Target, a bacterial mRNA interferase: MNLYSRGDVVLVDLSNGTPNSTSQFVSPAVVISSDTLNANLDTLIVCPIVDANGISESRIGATFLPQDVTGLGKNSIILSFQIRSIDRNRIIRRVGSLPALYMEQVQDGVSAALELH

Starting design, a 93-residue minibinder: SNVKELLEKGENDPEKYVDELVKLFEKGKFDEAELYLVKIYKRDRELAYDVAKRLKEKFDNGEIKGLSPESAKRVKRIIEDQLIPVIVQLMQN

This is the structural model for those sequences.
Amino acid sequence: MNLYSRGDVVLVDLSNGTPNSTSQFVSPAVVISSDTLNANLDTLIVCPIVDANGISESRIGATFLPQDVTGLGKNSIILSFQIRSIDRNRIIRRVGSLPALYMEQVQDGVSAALELH
Amino acid sequence: SNVKELLEKGENDPEKYVDELVKLFEKGKFDEAELYLVKIYKRDRELAYDVAKRLKEKFDNGEIKGLSPESAKRVKRIIEDQLIPVIVQLMQN
Repeated sequence: MNLYSRGDVVLVDLSNGTPNSTSQFVSPAVVISSDTLNANLDTLIVCPIVDANGISESRIGATFLPQDVTGLGKNSIILSFQIRSIDRNRIIRRVGSLPALYMEQVQDGVSAALELH
Repeated sequence: SNVKELLEKGENDPEKYVDELVKLFEKGKFDEAELYLVKIYKRDRELAYDVAKRLKEKFDNGEIKGLSPESAKRVKRIIEDQLIPVIVQLMQN
């Protein structure tokens, strides 16, 4: 079953078929596309999640996730200015879901980056 | 004509879709409007962008009538959610 919901934290295979080499690049991301789009399209819209690397503050476009909020097990930053369209087949599995408070911050960053308000 | 009929006949004029989608929003048929926006997108991404952009303009100008504050938030969300995939794909390719 490949149903994903807005706010799901997923592991994504970002390997791009590098010429003459094979590399696996698995990275966490949060699904920001609507449930209706997710159920009806081959692609989803996501924002990448990176290690917080000692950072514990949020700002527009960079939402701090404490290690216990998701299934990632480490402090993380959601980069909501880095909005990506991915094929659903690149999603390896769901590892958790964001609480509404964090999704609200991510939404604000996405809207700012795309000039929707 | 309603949105189903416009799709079946292969209508390409964004304003015809916009007019019918505004009626759906004004009747509170938000789930139906959202699904039709996705169907337009699956048929023609450029048409879907033009439709969603016009809907955003009408929403911002107060031309979608009869919305409670809560319904207005939902309509805004539906329209913006349809704009996101097209804008993102233009940014990627």

The site includes the target's helical residues Thr36, Leu37, Asn40 and Leu114, strand residues Ile45 and Ser85, and loop residues Arg6, Ser34, Leu41 and Leu116. The binder meets it mainly with helices 3 and 5. All structures and binding changes here come from computation, not from the lab. Each design is compared with the baseline, the best so far, and every substitution is in the binder.

Does p.Glu34Asn + p.Tyr41Leu, in helix 3, show enhanced predicted affinity over the starting design? No, diminished. In the baseline, Glu34 hydrogen-bonds to target Thr36 and Tyr41 rests against target Leu41. With both side chains shortened, the binder has no reliable placement, and either substitution could be responsible.

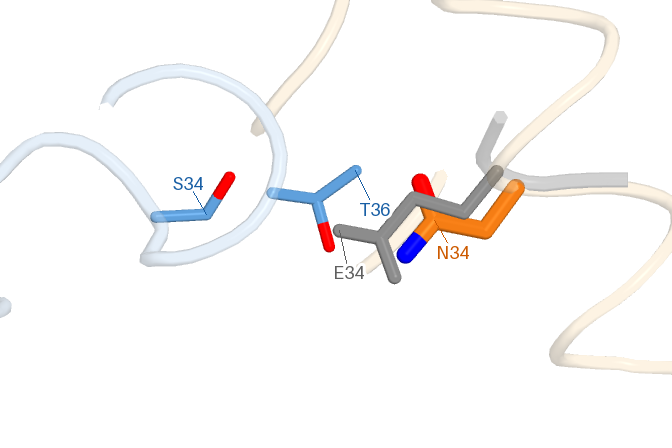
p.Glu34Asn beside target Ser34 and Thr36, with the old side chain gray, the new one orange and target residues blue. Dashes in these pictures mark polar contacts in a single prediction; the description keeps to bonds found in a majority of the models.

Could you tell me whether p.Glu34Ile + p.Lys56Arg, in helices 3 and 4, improves predicted affinity? No, it drops. Isoleucine's side chain cannot hydrogen-bond to target Thr36, and arginine alters the group that bonds to the backbone of target Leu116. The docking becomes uncertain, so neither new residue's contacts can be read.

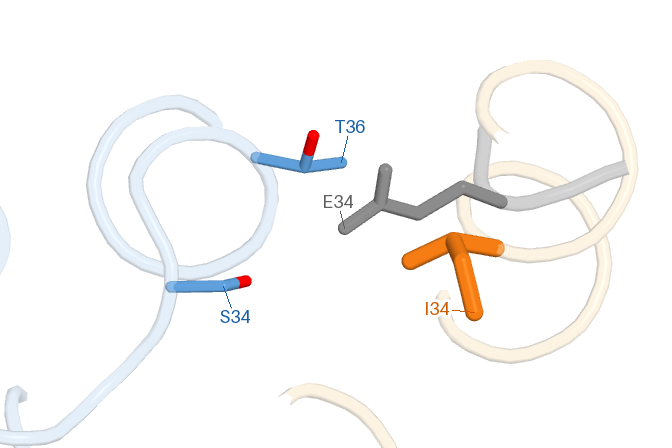
p.Glu34Ile beside target Ser34 and Thr36.

If you tried p.Glu80Tyr + p.Gln82Tyr in helix 5, what would you anticipate? Essentially no change in predicted binding. Tyr80 keeps glutamate's contact with target Leu116 and adds His117, while position 82 still only grazes target Leu37. Binder Ile84 loses touch with target Ile45, which may offset any gain.

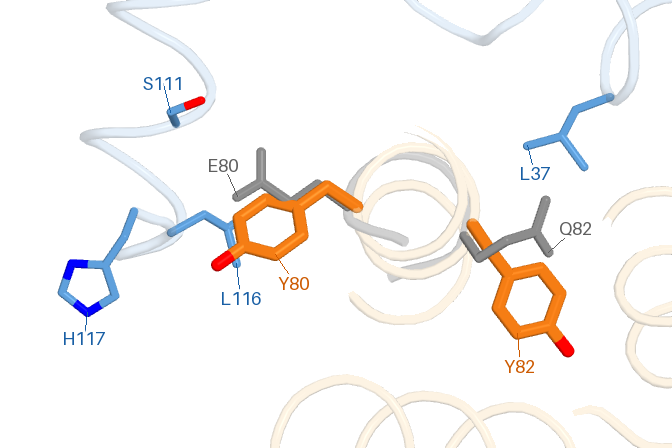
p.Glu80Tyr + p.Gln82Tyr with target Leu37, Ser111, Leu116 and His117.

How is predicted binding affected by p.Pro85Gln in helix 5? Very positively, and this design becomes the baseline. Proline lies against target Leu37 and Ile45, and glutamine keeps both while also reaching Leu41. Replacing proline restores a backbone amide hydrogen too, which may steady the helix. The gain comes despite lost packing between binder Lys56 and target Leu116, and between binder Ile84 and target Ile45.

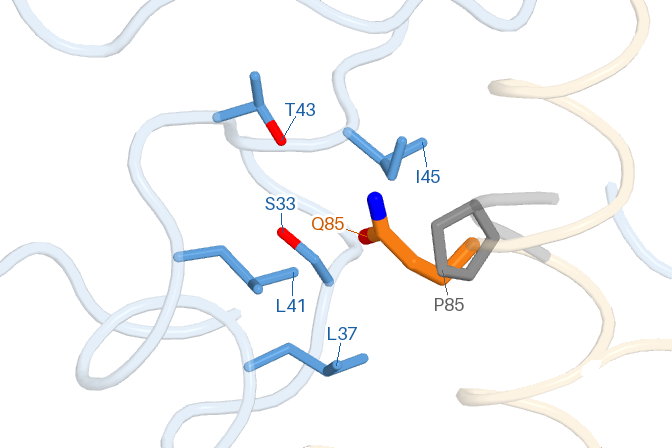
p.Pro85Gln with target Ser33, Leu37, Leu41, Thr43 and Ile45.

Does p.Glu34Gln + p.Gln92Tyr, in helices 3 and 5, enhance predicted affinity? No, it is greatly diminished. Position 34 keeps its length but loses its charge beside target Thr36, and a bulky ring replaces the amide that bonds to the backbone of target Ser85. Two polar contacts are disturbed at once, and no dependable arrangement emerges.

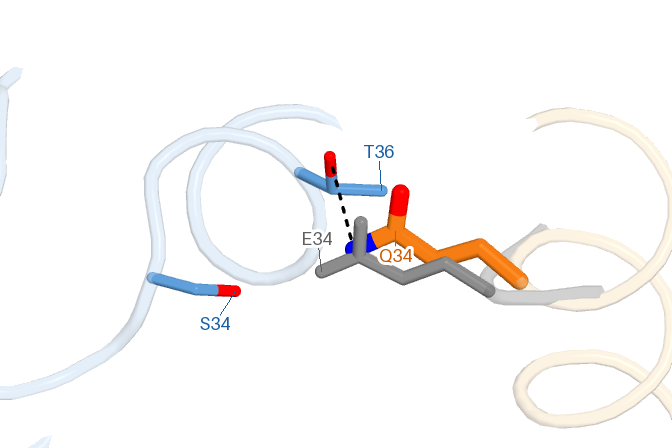
p.Glu34Gln beside target Ser34 and Thr36.

Would you say p.Gln85Thr + p.Gln89Thr, in helix 5, improves predicted affinity? No, it drops. Thr85 keeps target Ile45 but loses Leu37 and Leu41, and Thr89 merely brushes target Ser85, to which Gln89 hydrogen-bonds. The baseline's salt bridge from binder Asp81 to target Arg6 also goes. Threonine is probably too short at one or both positions.

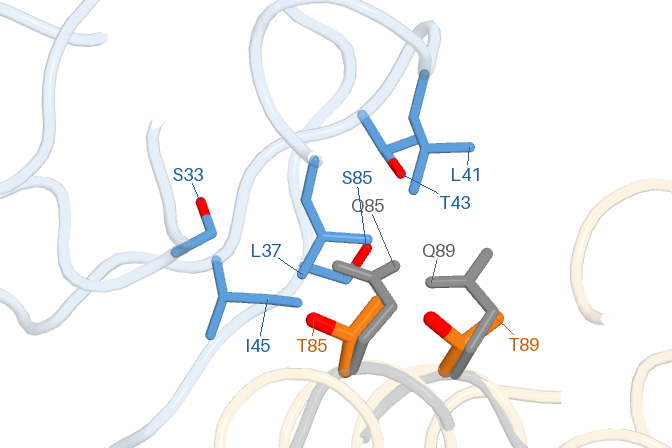
p.Gln85Thr + p.Gln89Thr with target Leu37, Leu41, Ile45 and Ser85.

What would you expect from p.Leu35Tyr + p.Ile84Leu, in helices 3 and 5? A decline in predicted binding. Ile84 sits against the target's hydrophobic Val110, Leu114 and Leu116, whereas Leu84 meets target Ile55 and Ala62 because the binder docks differently. Tyr35 loses leucine's faint contact with target Thr36 and Asn40. Isoleucine's shape may matter, but the tyrosine could also cause the shift.

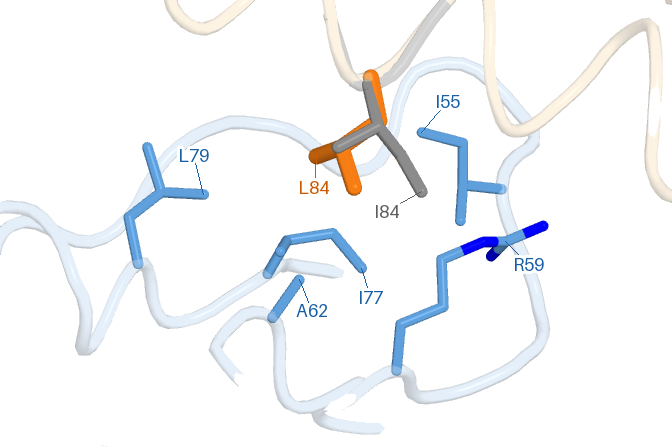
p.Ile84Leu, with the two binders superimposed, near target Ile55, Arg59, Ala62, Ile77 and Leu79.

How does modelled binding respond to p.Lys42Arg + p.Gln82Asn, in helices 3 and 5? Negatively. Arg42 still touches target Leu41 but lacks lysine's hydrogen bond to the backbone of target Asn40, and binder Val38 also loses Asn40. Position 82 remains marginal beside target Leu37. Lysine's compact tip may suit that backbone better than arginine's broad one.

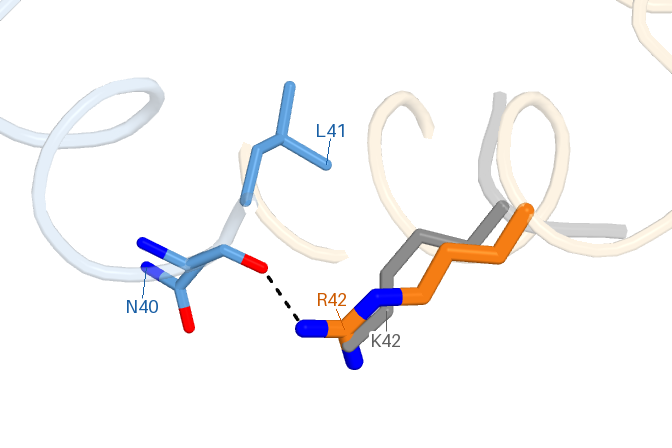
p.Lys42Arg with target Asn40 and Leu41.

Does p.Arg43Lys + p.Arg45Ile, in helices 3 and 4, show enhanced predicted affinity? Yes, enhanced, and both substitutions join the baseline. Neither position touches the target consistently before or after, so contacts do not explain the gain. The pair removes one positive charge and might affect how the binder's own helices settle.

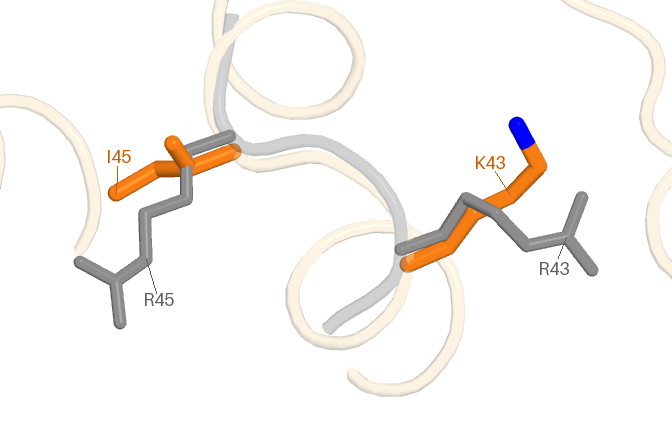
p.Arg43Lys + p.Arg45Ile, with no target residue close enough to draw.

Can you tell me whether p.Lys16Glu + p.Gln82Met, in helices 2 and 5, improves predicted affinity? No, it drops. Position 16 stays clear of the target, and Met82 only skims target Leu37, as glutamine does. Elsewhere, binder Val38 loses target Leu37 and Asn40, and binder Gln85 loses Leu37, suggesting an indirect loosening around that target helix.

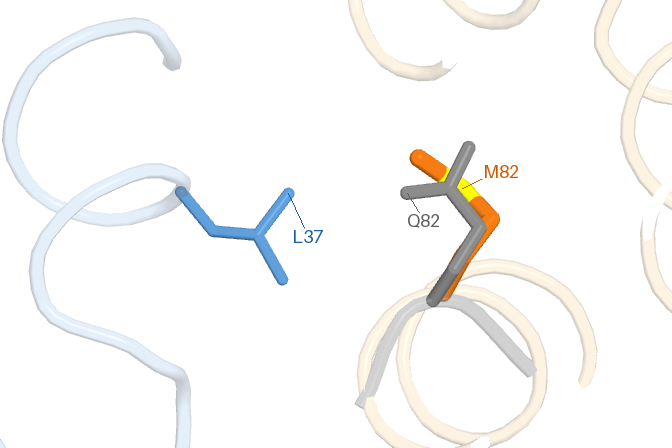
p.Gln82Met beside target Leu37.

If you tried p.Lys9Glu + p.Tyr49Leu, in helices 1 and 4, what would you anticipate? A decline in predicted binding. Neither position has a lasting target contact in either form, yet binder Val38 loses target Leu37. Any effect is presumably relayed through the binder's fold.

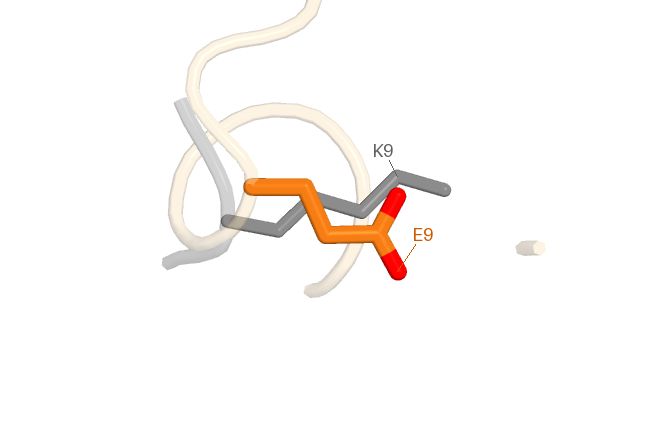
p.Lys9Glu, with no target residue close enough to draw.

How is predicted binding affected by p.Lys9Glu alone? It isn't, really, and the baseline stays. Position 9 remains off the interface with either charge. This points to p.Tyr49Leu, alone or in combination, as the cause of the previous decline.

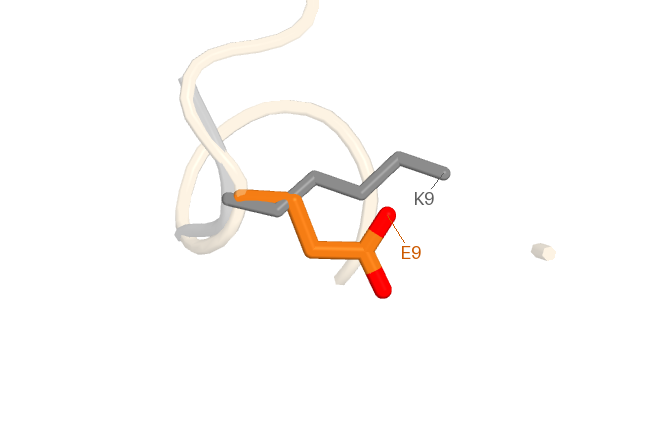
p.Lys9Glu on its own, with no target residue in range.

Does p.Ala72Gly, in helix 5, enhance predicted affinity? No, it is diminished. Neither residue engages the target, so the contacts offer no explanation. Glycine generally destabilizes helices, and may do so in this one, which carries much of the interface.

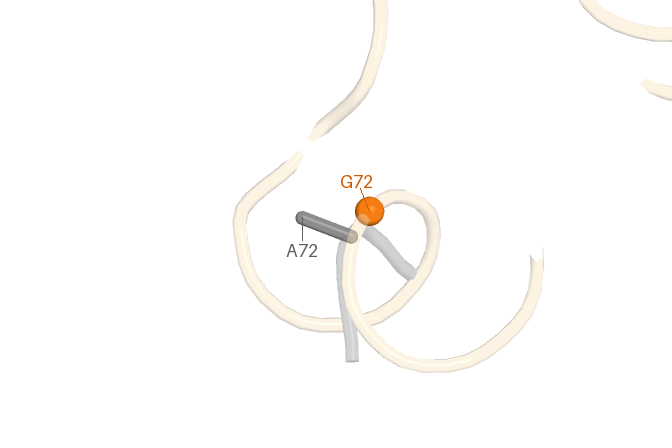
p.Ala72Gly, with no target residue nearby to draw.

Would you say p.Arg77Gln + p.Asp81Tyr, in helix 5, improves predicted affinity? Yes, it improves greatly, and both are carried forward. Arg77 hydrogen-bonds to target Gln107 but puts a positive charge near target Arg6, whereas Gln77 makes no stable contact. Tyr81 trades aspartate's salt bridge with Arg6 for a hydrogen bond and packing against it, while keeping target Ser34. Binder Ile87 also gains target Leu114. Relieved repulsion and added packing are both plausible causes, and their shares are unknown.

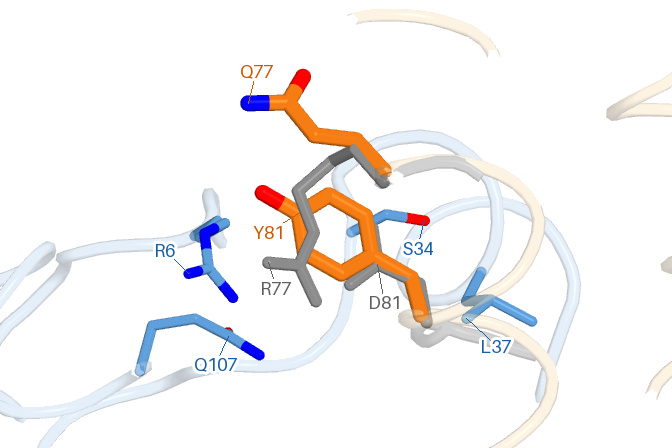
p.Arg77Gln + p.Asp81Tyr with target Arg6, Ser34, Leu37 and Gln107.

What would you expect from p.Glu34Tyr in helix 3? A steep decline in predicted binding. Replacing the glutamate that bonds to target Thr36 is enough by itself to leave the binder without a convincing placement. Together with the asparagine, isoleucine and glutamine designs, this suggests that Thr36 favors a carboxylate partner.

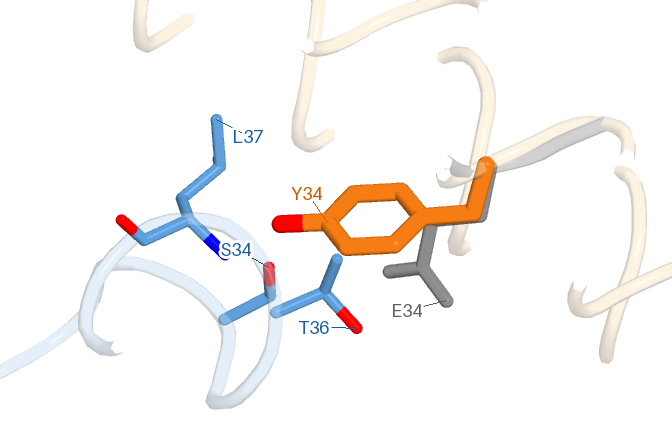
p.Glu34Tyr, superimposed on the baseline, near target Ser34, Thr36 and Leu37.

How does modelled binding respond to p.Glu34Asp + p.Gln92Leu, in helices 3 and 5? Very negatively, with the docking again unresolved. Aspartate keeps the charge but has less reach toward target Thr36, and leucine's side chain cannot bond to the backbone of target Ser85. Length may matter as well as charge at position 34, though the leucine prevents a firm conclusion.

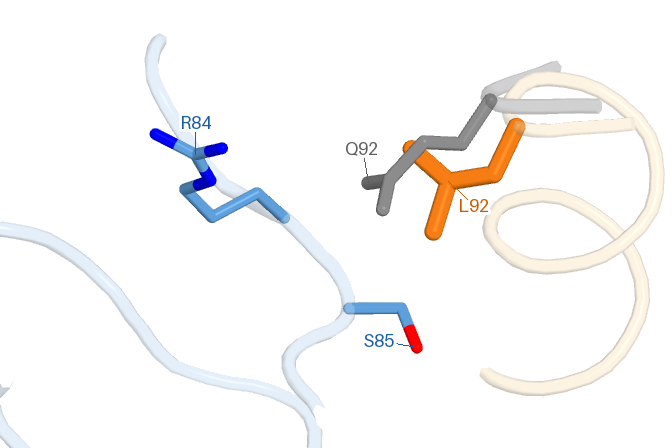
p.Gln92Leu, superimposed on the baseline, near target Arg84 and Ser85.

Does p.Tyr41Trp + p.Lys56Phe, in helices 3 and 4, show enhanced predicted affinity? No, it is sharply diminished. Tryptophan enlarges the ring that meets target Leu41, and phenylalanine removes the amine that bonds to the backbone of target Leu116. No trustworthy complex forms, and crowding or the missing bond could be the reason.

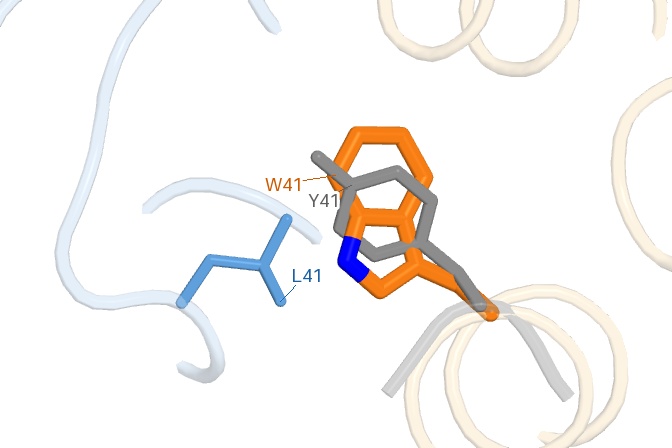
p.Tyr41Trp beside target Leu41.

Could you tell me whether p.Tyr81Arg + p.Gln85His, in helix 5, improves predicted affinity? No, it drops steeply. His85 keeps glutamine's partners, adds target Thr43 and Leu44, and hydrogen-bonds to Thr43. Arg81 still lies against target Arg6 and Ser34, but replaces the hydrogen bond to Arg6 with a like charge. Binder Val38 gains target Leu41, while binder Lys56 and Ile87 lose target Leu116 and Leu114, respectively. Repulsion may outweigh the added contacts, although histidine is not tested alone.

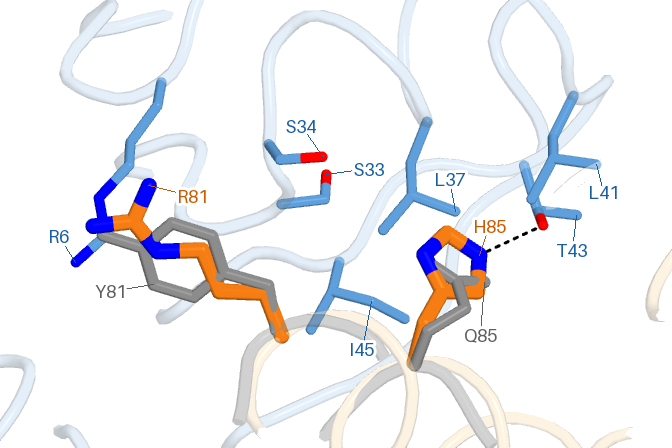
p.Tyr81Arg + p.Gln85His with target Arg6, Ser34, Leu37, Leu41, Thr43 and Ile45.

If you tried p.Glu80Lys + p.Gln82Asn in helix 5, what would you anticipate? Essentially no change in predicted binding, so neither is kept. Where Glu80 only brushes target Gln107 and Leu116, Lys80 hydrogen-bonds to target Ser111 and rests on Leu116 and His117. Asn82 loses its faint touch on target Leu37. Gains elsewhere, including a bond from binder Lys76 to the backbone of target His117, may be offset as binder Lys56 loses its backbone bond and binder Val38 loses target Leu37.

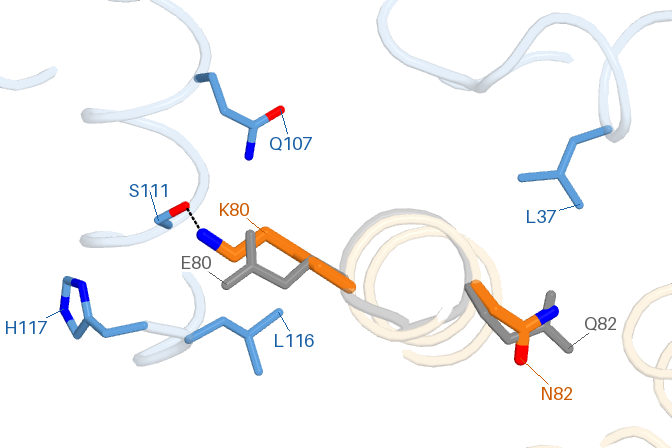
p.Glu80Lys + p.Gln82Asn with target Leu37, Gln107, Ser111, Leu116 and His117.

The best design overall carries p.Arg43Lys + p.Arg45Ile + p.Arg77Gln + p.Asp81Tyr + p.Pro85Gln. It is predicted to bind far better than the start, with a confidently modelled interface.

Final design: SNVKELLEKGENDPEKYVDELVKLFEKGKFDEAELYLVKIYKKDIELAYDVAKRLKEKFDNGEIKGLSPESAKRVKQIIEYQLIQVIVQLMQN

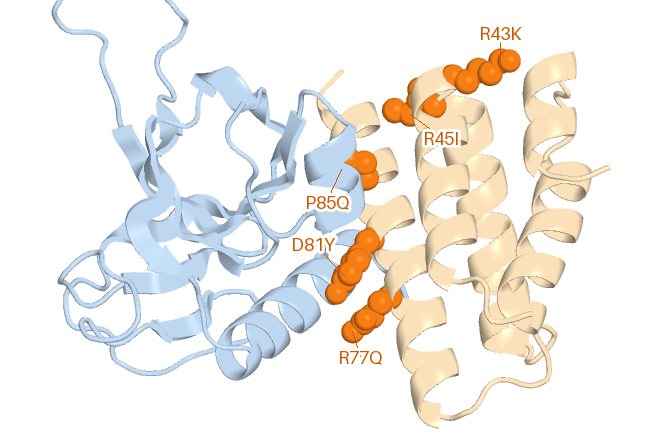
The whole final complex, with the target pale blue, the binder pale orange and side chains that differ from the start as orange spheres.

For this target, the predictions favor a hydrophobic face on binder helix 5, with Leu83, Ile84 and Ile87 covering the target's Val110, Leu114 and Leu116 patch, and Val88 against target Ile45 and Ile83. They favor glutamine over proline at binder position 85, spanning target Leu37, Leu41 and Ile45. Near target Arg6, they favor neutral Gln77 together with aromatic, hydrogen-bonding Tyr81.

Around this face, the favored designs keep long polar side chains: Glu34 for target Thr36, Lys42 and Lys56 for the backbones of target Asn40 and Leu116, and Gln89 and Gln92 for target Ser85. Binder Val38 and Tyr41 add packing along target Leu37, Asn40 and Leu41. Of these, only Glu34 is tested alone. Extra contacts from binder position 80 bring no net gain in the pairs tried, while the remote Lys43 and Ile45 pair helps for unclear reasons. The predictions argue against replacing Glu34, placing positive charge beside target Arg6, or weakening the binder's own structure, as glycine at 72 and leucine at 49 may do.